How does a protein grip a surface where exposed aromatic rings sit among histidines, charged side chains and a strand with backbone groups free to hydrogen-bond? It has to cover the greasy parts without leaving polar groups stranded away from water. That was the problem facing a nanobody aimed at a multicopper oxidase domain-containing protein from the Terrabacteria group. All structures and binding effects here were model predictions, and experiments might show otherwise.

The target, possibly one domain of the full protein: MPTRVADRLERSGLLNATVDATRTITFDDDLTVSPHAFKIDNQTFDHDRVDIRAKLGSVEEWTLVNNTDDEHPFHIHINDFIVTSINGEPVMDPHLQDTAMIPARGRVTIRQRFEDFVGKWVMHCHILGHEDLGMMATVEIVR

The starting nanobody: EVQLVESGGGLVQAGGSLRLSCVASGITLEGNFLAWYRQPPGNERDWVATIHGDITLYADSVKGRFTVSRDNAKNTLYLQMNSLEPEDTATYYCWDERNKIWGQGTLVTVSS

Computed backbone of the complex, before any changes:
Amino acid sequence: MPTRVADRLERSGLLNATVDATRTITFDDDLTVSPHAFKIDNQTFDHDRVDIRAKLGSVEEWTLVNNTDDEHPFHIHINDFIVTSINGEPVMDPHLQDTAMIPARGRVTIRQRFEDFVGKWVMHCHILGHEDLGMMATVEIVR
Amino acid sequence: EVQLVESGGGLVQAGGSLRLSCVASGITLEGNFLAWYRQPPGNERDWVATIHGDITLYADSVKGRFTVSRDNAKNTLYLQMNSLEPEDTATYYCWDERNKIWGQGTLVTVSS
């Protein structure tokens, strides 16, 4: 039984990859406005804005920082990632996943390789109410 | 049998319009992250447009001229292409991220 996930992780080389770029991405809310705003990097989603641009073939390590009192399940549509640390503690048995819970007032570090085709994709909080209120961002993969 | 089948390509004069269709069978497109790509002759496959739920995203070269949409009842993805230019000449492919499958492509040729 593969083990499709485990086999893909070994083939990806993520466990020992050289990291080409690092980023810090913040999750915030603004409960002082109506409707409440839910933000990535202090912005709500904009259809016309590219928020992150990454190079095809590169490995990036992102620190996802949750500045809110809510847990946020982070989801990205491009490539699966591994979680390397949670609140500064290394993850001992990482696996490829497309969603990771960011603890309230905490942080998660992920690593991913952008190995599919170029184009624009989205990342977001997987809670529909937060996504609908702006907790989504556009990632463009370029050559 | 799981497949995506594109149709609606053809020869069109610059300034014209075409509507491409991508019909899915064996899978359901609703809720999926779907995209159109195109491969110009002799070149690599380039991204054109993406749809996920109500979110649509476009390559800069087609923004304002192309519209991606989906009809869940017909299990069909569409690409409306207006104000076509010779640079739009390519084989157009649809892509379903969840199932990791491509259509077979439909050729669009835009003449001056």

Numbering runs sequentially along each chain, not by an antibody scheme. Each variant was made from the incumbent, the best design up to that point.

Leu57Ile altered a CDR2 residue that lay against the target's Lys120. The variant lost predicted affinity and was dropped. Isoleucine still touched Lys120, so the contacts did not explain the loss.

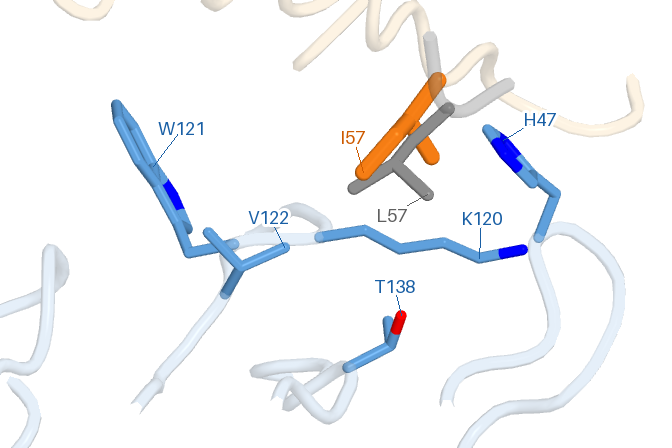
Leu57Ile near target Lys120 and Trp121, with the old side chain gray, the new one orange and target residues blue. In every panel, a dashed line is a polar contact in that particular model; some don't hold up in repeat predictions, and the text doesn't count them.

His52Trp enlarged a CDR2 residue that only grazed the target's His77, Val122 and His124. The predicted advantage went to the variant, which became the incumbent. Tryptophan pressed against all three and reached target Glu131 and Met136. Its broad ring probably filled space that histidine had left open, outweighing lost contacts elsewhere with target Lys120 and Trp121.

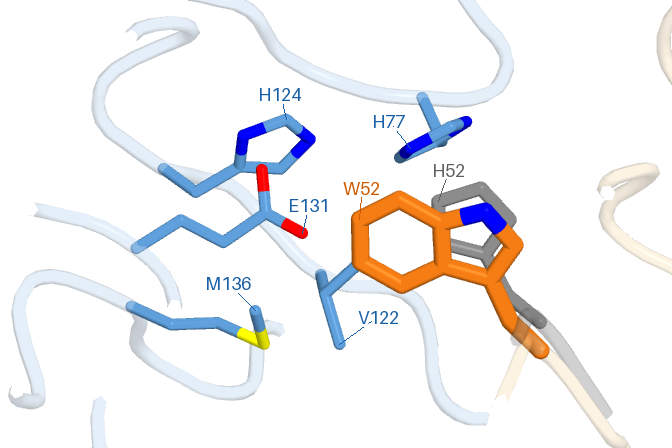
His52Trp among target His77, Val122, His124, Glu131 and Met136.

Thr50Trp+Glu97Tyr+Lys100Leu replaced Glu97, a CDR3 residue hydrogen-bonded to target His77, along with Thr50 and Lys100, which brushed target Lys120 and Ile78 respectively. Predicted binding was far worse than the incumbent's. No reliable bound arrangement emerged, and no single substitution could be blamed.

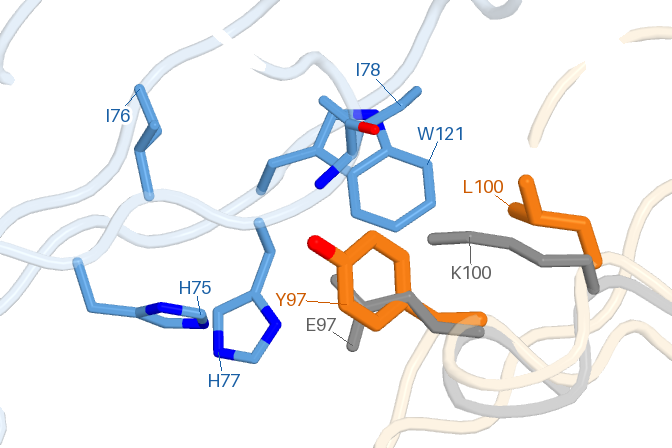
Glu97Tyr and Lys100Leu overlaid on the incumbent's pose, near target His77, Ile78 and Trp121.

Phe33Lys+Asp54Phe+Lys100Arg changed a CDR1 ring resting on target His77, Trp121 and Val122, plus residues that skimmed target His47 and Ile78. The combination badly hurt modelled binding. The nanobody could not be placed with confidence, leaving the cause unclear.

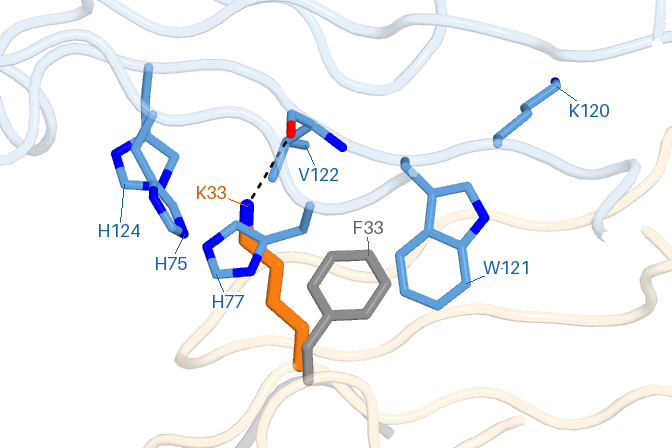
Phe33Lys beside target His77, Trp121 and Val122.

Trp95Leu+Glu97Leu+Lys100Arg reworked CDR3, where Trp95 met target Phe117, Glu97 bonded to His77 and Lys100 hardly reached Ile78. The trio boosted predicted binding and was carried forward. Leu95 kept the Phe117 contact, Leu97 covered target Phe117 and Trp121, and Arg100 touched Phe117 while forming a salt bridge with target Asp116. The binder's Thr50 and Asp60 also regained their bonds to target Lys120. Leucine plausibly suited the aromatic patch better than a charged glutamate had.

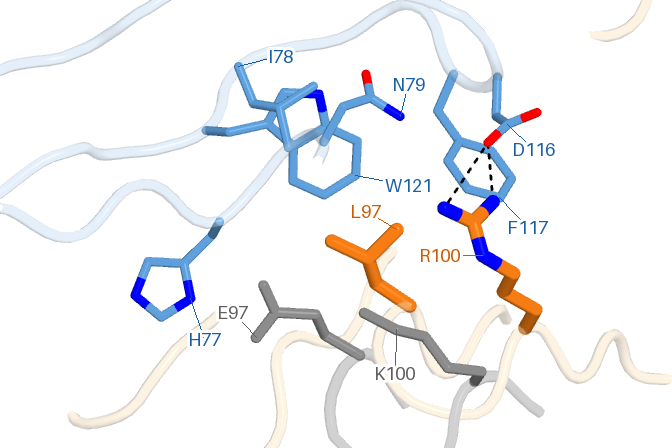
Glu97Leu and Lys100Arg near target Asp116, Phe117 and Trp121.

Leu57Ile was tried in this new background, where the leucine touched both Lys120 and Trp121 of the target. The variant was predicted to be a worse binder than the incumbent. Both contacts survived, but the backbone of neighboring Tyr58 lost its hydrogen bond to target Lys120. Isoleucine branches closer to the backbone than leucine, which may have made it an awkward fit.

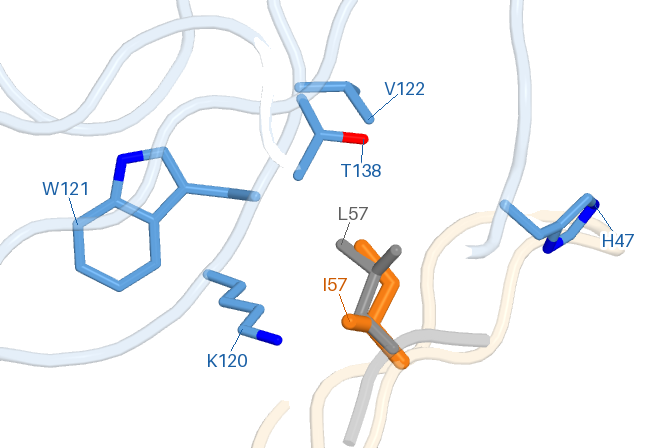
Leu57Ile beside target Lys120, Trp121 and Val122.

Phe33Gln+Thr50Tyr+Arg100Pro replaced the ring on target His77, Trp121 and Val122, the threonine bonded to the target's Lys120 backbone, and the arginine paired with target Asp116. The variant gained predicted affinity and took over as incumbent. Gln33 and Tyr50 both hydrogen-bonded to His77, Tyr50 lay on Trp121, and Pro100 stayed against Phe117. The binder's Arg98 also engaged target Asp80 and the Ile78 backbone. This polar network may have repaid the lost bonds, though the credit could not be divided.

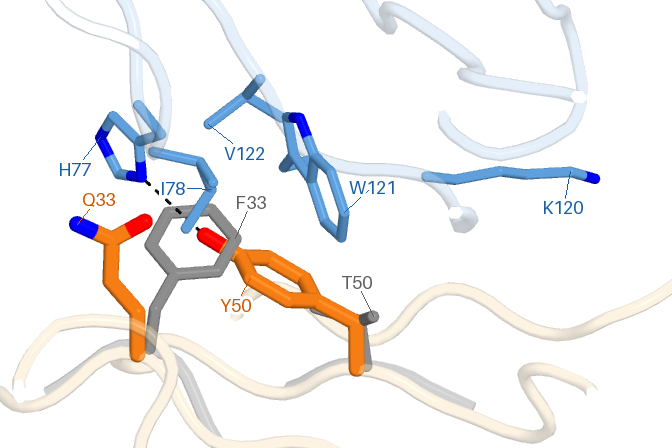
Phe33Gln and Thr50Tyr near target His77, Ile78 and Trp121.

Tyr50Asp+Trp52Tyr+Leu97Val altered the two CDR2 rings around target His77 and the leucine on target Ile78, Phe117 and Trp121. The prediction favored the incumbent by a wide margin. The nanobody adopted a different pose, with Asp50 at target Arg53, Tyr52 along target Ala21 to Arg23, and Val97 at target Asp51. Shrinking three central side chains probably undermined the original fit.

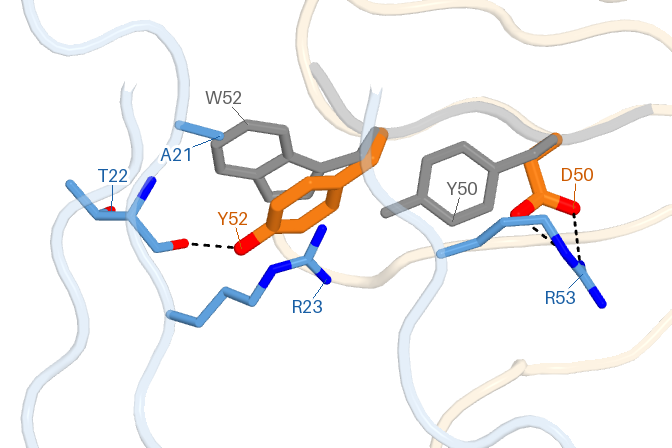
Trp52Tyr and Tyr50Asp near target Ala21, Thr22, Arg23 and Arg53, with the incumbent overlaid on the variant's pose.

Leu97Ile reshaped only the side chain touching target Ile78, Phe117 and Trp121. Computed binding came out worse than the incumbent's. Isoleucine kept just a glancing contact with Phe117, suggesting that shape mattered here as well as greasiness.

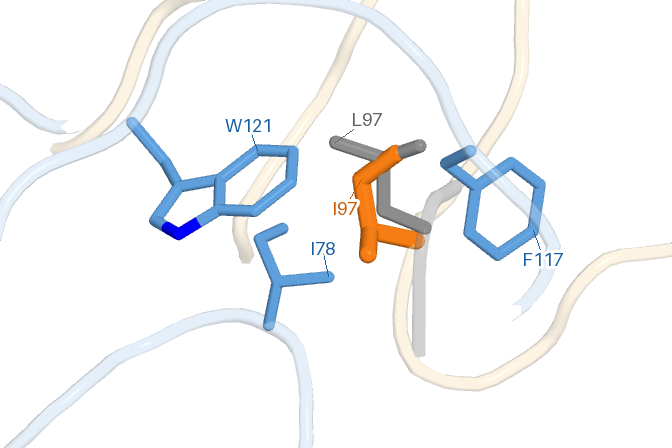
Leu97Ile beside target Ile78, Phe117 and Trp121.

Trp52Phe trimmed the ring spanning target His77, Val122, His124 and Met136. The substitution hurt predicted binding. Phenylalanine held only His77, supporting the idea that tryptophan's breadth was what counted.

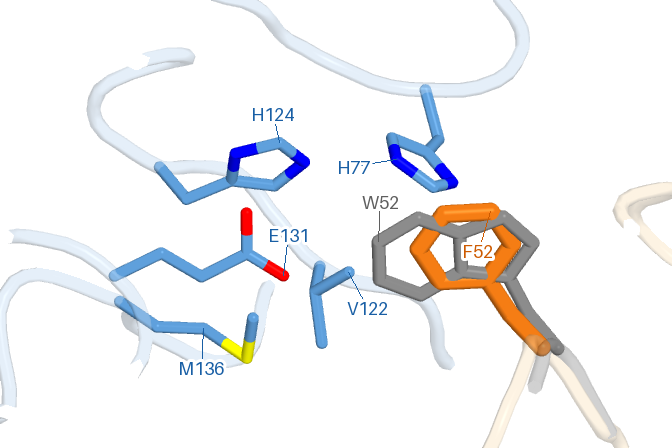
Trp52Phe among target His77, Val122, His124 and Met136.

Leu95Arg put a charge where leucine lay against target Phe117. It sharply reduced modelled binding. Arginine scarcely reached the ring, and the binder's Gln33, Leu97 and Pro100 lost their respective contacts with target Ile78, Trp121 and Phe117. A long, water-seeking side chain seemed to loosen the whole nonpolar cluster.

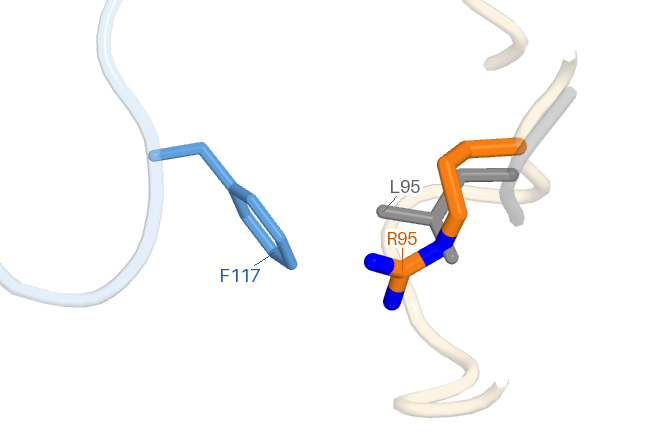
Leu95Arg next to target Phe117.

Leu97Glu restored the starting residue where leucine met target Ile78, Phe117 and Trp121. The variant was predicted to be a far worse binder than the incumbent. Glutamate retained only Trp121, and the binder's Tyr37 lost its hydrogen bond to the target's Val118 backbone. Drawing a carboxylate out of water onto this greasy patch was probably costly.

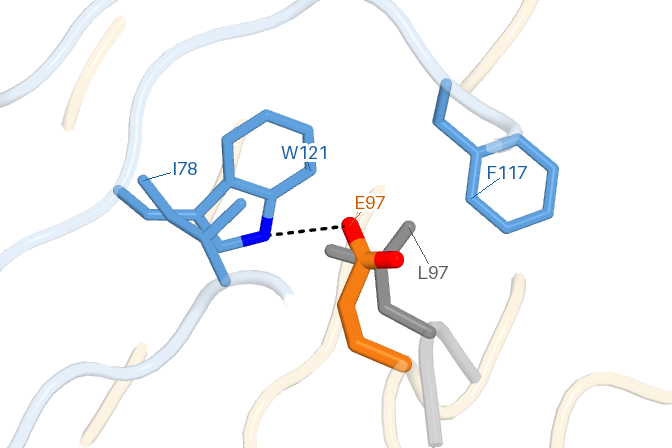
Leu97Glu beside target Ile78, Phe117 and Trp121.

Tyr50Val+Leu57Trp+Leu95Tyr removed the ring at target His77 and Trp121, and added rings where leucines touched target Lys120, Trp121 and Phe117. The variant lost a great deal of predicted affinity. Without a trustworthy model of the complex, the damage could not be traced.

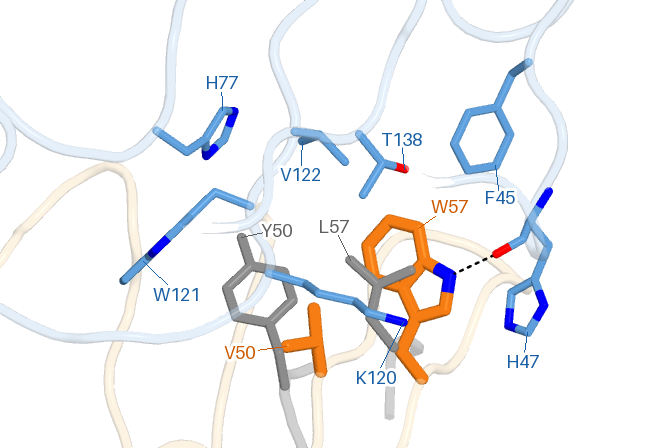
Leu57Trp and Tyr50Val near target His77, Lys120 and Trp121.

Ile55Phe+Tyr58Asp+Leu97Trp changed the isoleucine on target Phe45 and Met136, the tyrosine whose backbone bonded to target Lys120, and the leucine on the Phe117 patch. The incumbent held a large predicted advantage. Phe55 added target His47 and Val122, and Asp58 kept the backbone bond, but binder positions 33, 97 and 98 all let go of target Ile78, and Trp52 left Met136. The bulkier rings may have won contacts at their neighbors' expense.

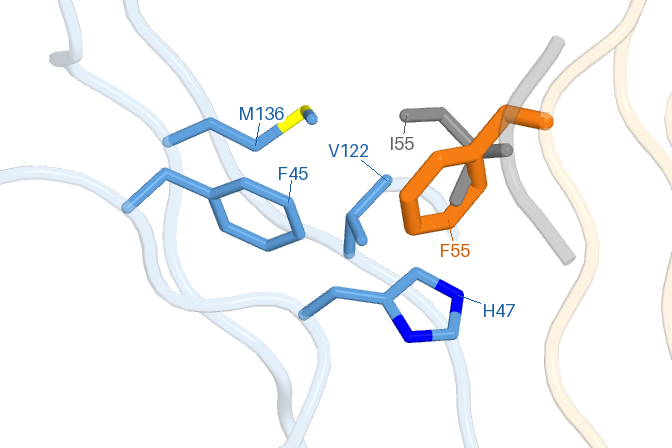
Ile55Phe among target Phe45, His47, Val122 and Met136.

Gln33Asp put an acid in place of the amide that hydrogen-bonded to target His77 and touched Ile78. Predicted binding was better, and the variant became the incumbent. Aspartate made the same contacts, while the binder's Trp52 slipped off target Met136, so the contacts alone did not explain the gain. A carboxylate may simply have been a stronger partner for the histidine.

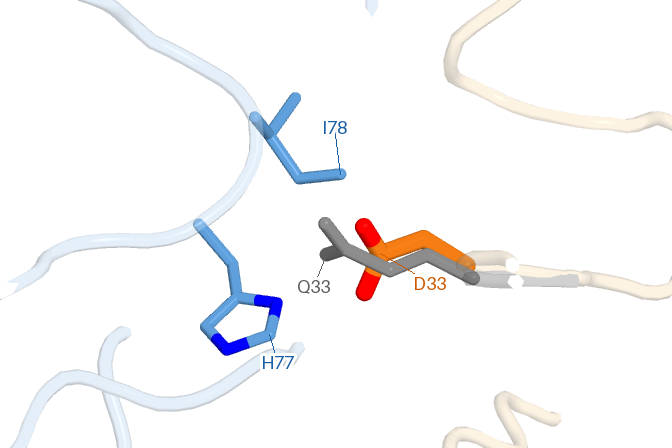
Gln33Asp beside target His77 and Ile78.

Tyr50Thr+Trp52His+Leu97Glu returned three positions to their starting residues, replacing the tyrosine on target Trp121, the tryptophan on His77, Val122 and His124, and the leucine on the Phe117 patch. The reversion hurt computed binding. Thr50, His52 and Glu97 hydrogen-bonded to the target's Lys120 backbone, Glu131 and His77 respectively, but position 97 lost Ile78 and Phe117, and the binder's Asp60 lost its salt bridge. The added hydrogen bonds apparently did not cover those losses.

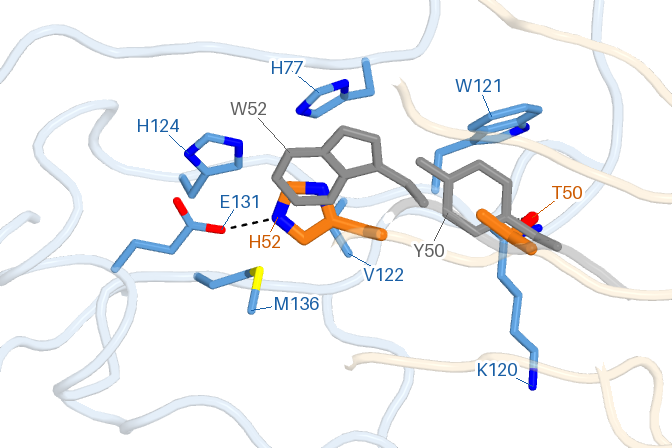
Trp52His and Tyr50Thr near target His77, Lys120, Trp121 and Glu131.

Tyr50Ile exchanged the ring on target Trp121 for a branched aliphatic group. It greatly reduced predicted binding, and no dependable pose remained. Branching alone was an unlikely cause, since threonine had been tolerated here. Both threonine and tyrosine offer a hydroxyl that isoleucine lacks, although the incumbent's Tyr50 was no longer hydrogen-bonded to the target.

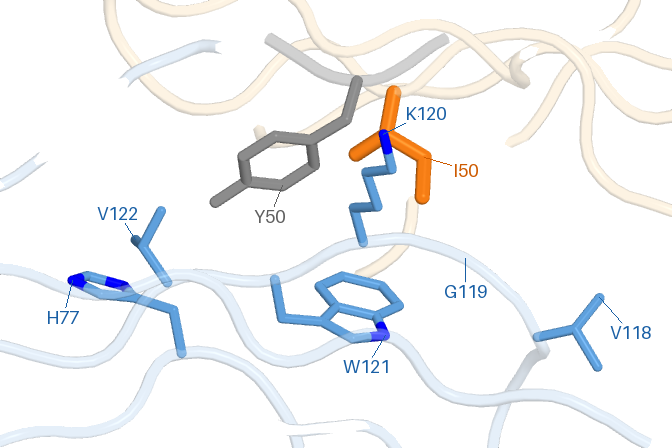
Tyr50Ile near target His77, Lys120 and Trp121.

Asp33Val+Leu57Ile+Leu97Ile replaced the partner of target His77 and the two leucines flanking target Trp121. The variant was expected to bind far more weakly than the incumbent. Val33 touched His77 without a hydrogen bond, Ile57 lost Trp121, and Ile97 lost target Ile78. Each isoleucine had already fared worse alone, so valine's share was uncertain.

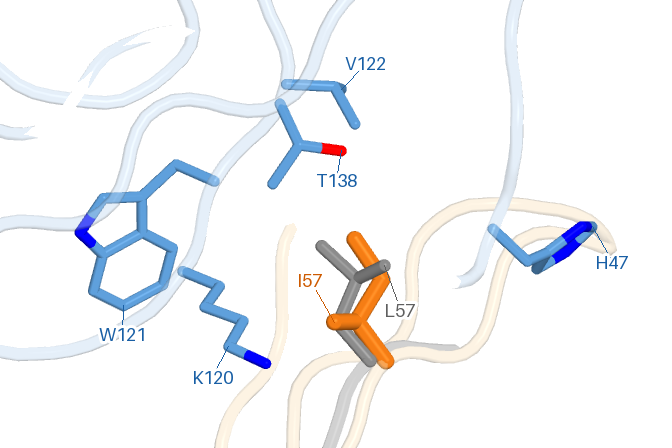
Leu57Ile near target His47, Lys120 and Trp121.

The best design overall was the one produced by Gln33Asp, and it was predicted to bind far better than the starting nanobody. It carried Phe33Asp+Thr50Tyr+His52Trp+Trp95Leu+Glu97Leu+Lys100Pro, and its interface was modelled with confidence.

Its sequence: EVQLVESGGGLVQAGGSLRLSCVASGITLEGNDLAWYRQPPGNERDWVAYIWGDITLYADSVKGRFTVSRDNAKNTLYLQMNSLEPEDTATYYCLDLRNPIWGQGTLVTVSS

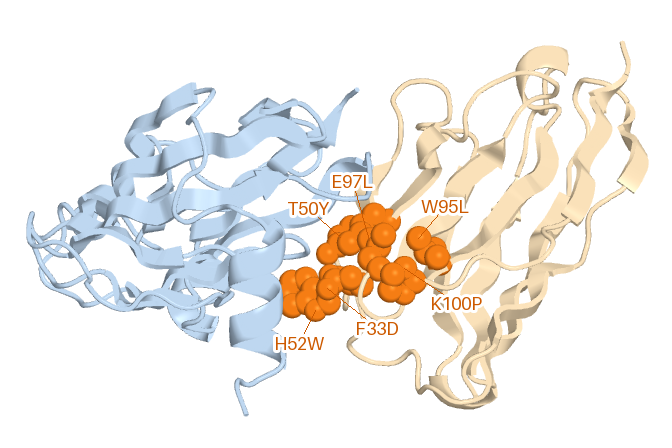
The final complex, with the target pale blue, the binder pale orange and side chains that differ from the start as orange spheres.

The predictions favored a binder with closely fitted nonpolar side chains and polar partners around them. In CDR3, that meant leucines at 95 and 97 against the target's Ile78, Phe117 and Trp121 patch, with Pro100 alongside and Arg98 paired with target Asp80 and Asp98. Around target His77, it meant a broad tryptophan at 52, tyrosine at 50 and a hydrogen-bonding residue at 33, where aspartate beat glutamine. Leu57 and the Tyr58 backbone held target Lys120, supported by framework contacts from Tyr37, Trp47 and Asp60 that were never varied. The predictions argued against charge at 95 or 97, a smaller ring at 52, and isoleucine at 50, 57 or 97, even where it looked like a harmless stand-in for leucine.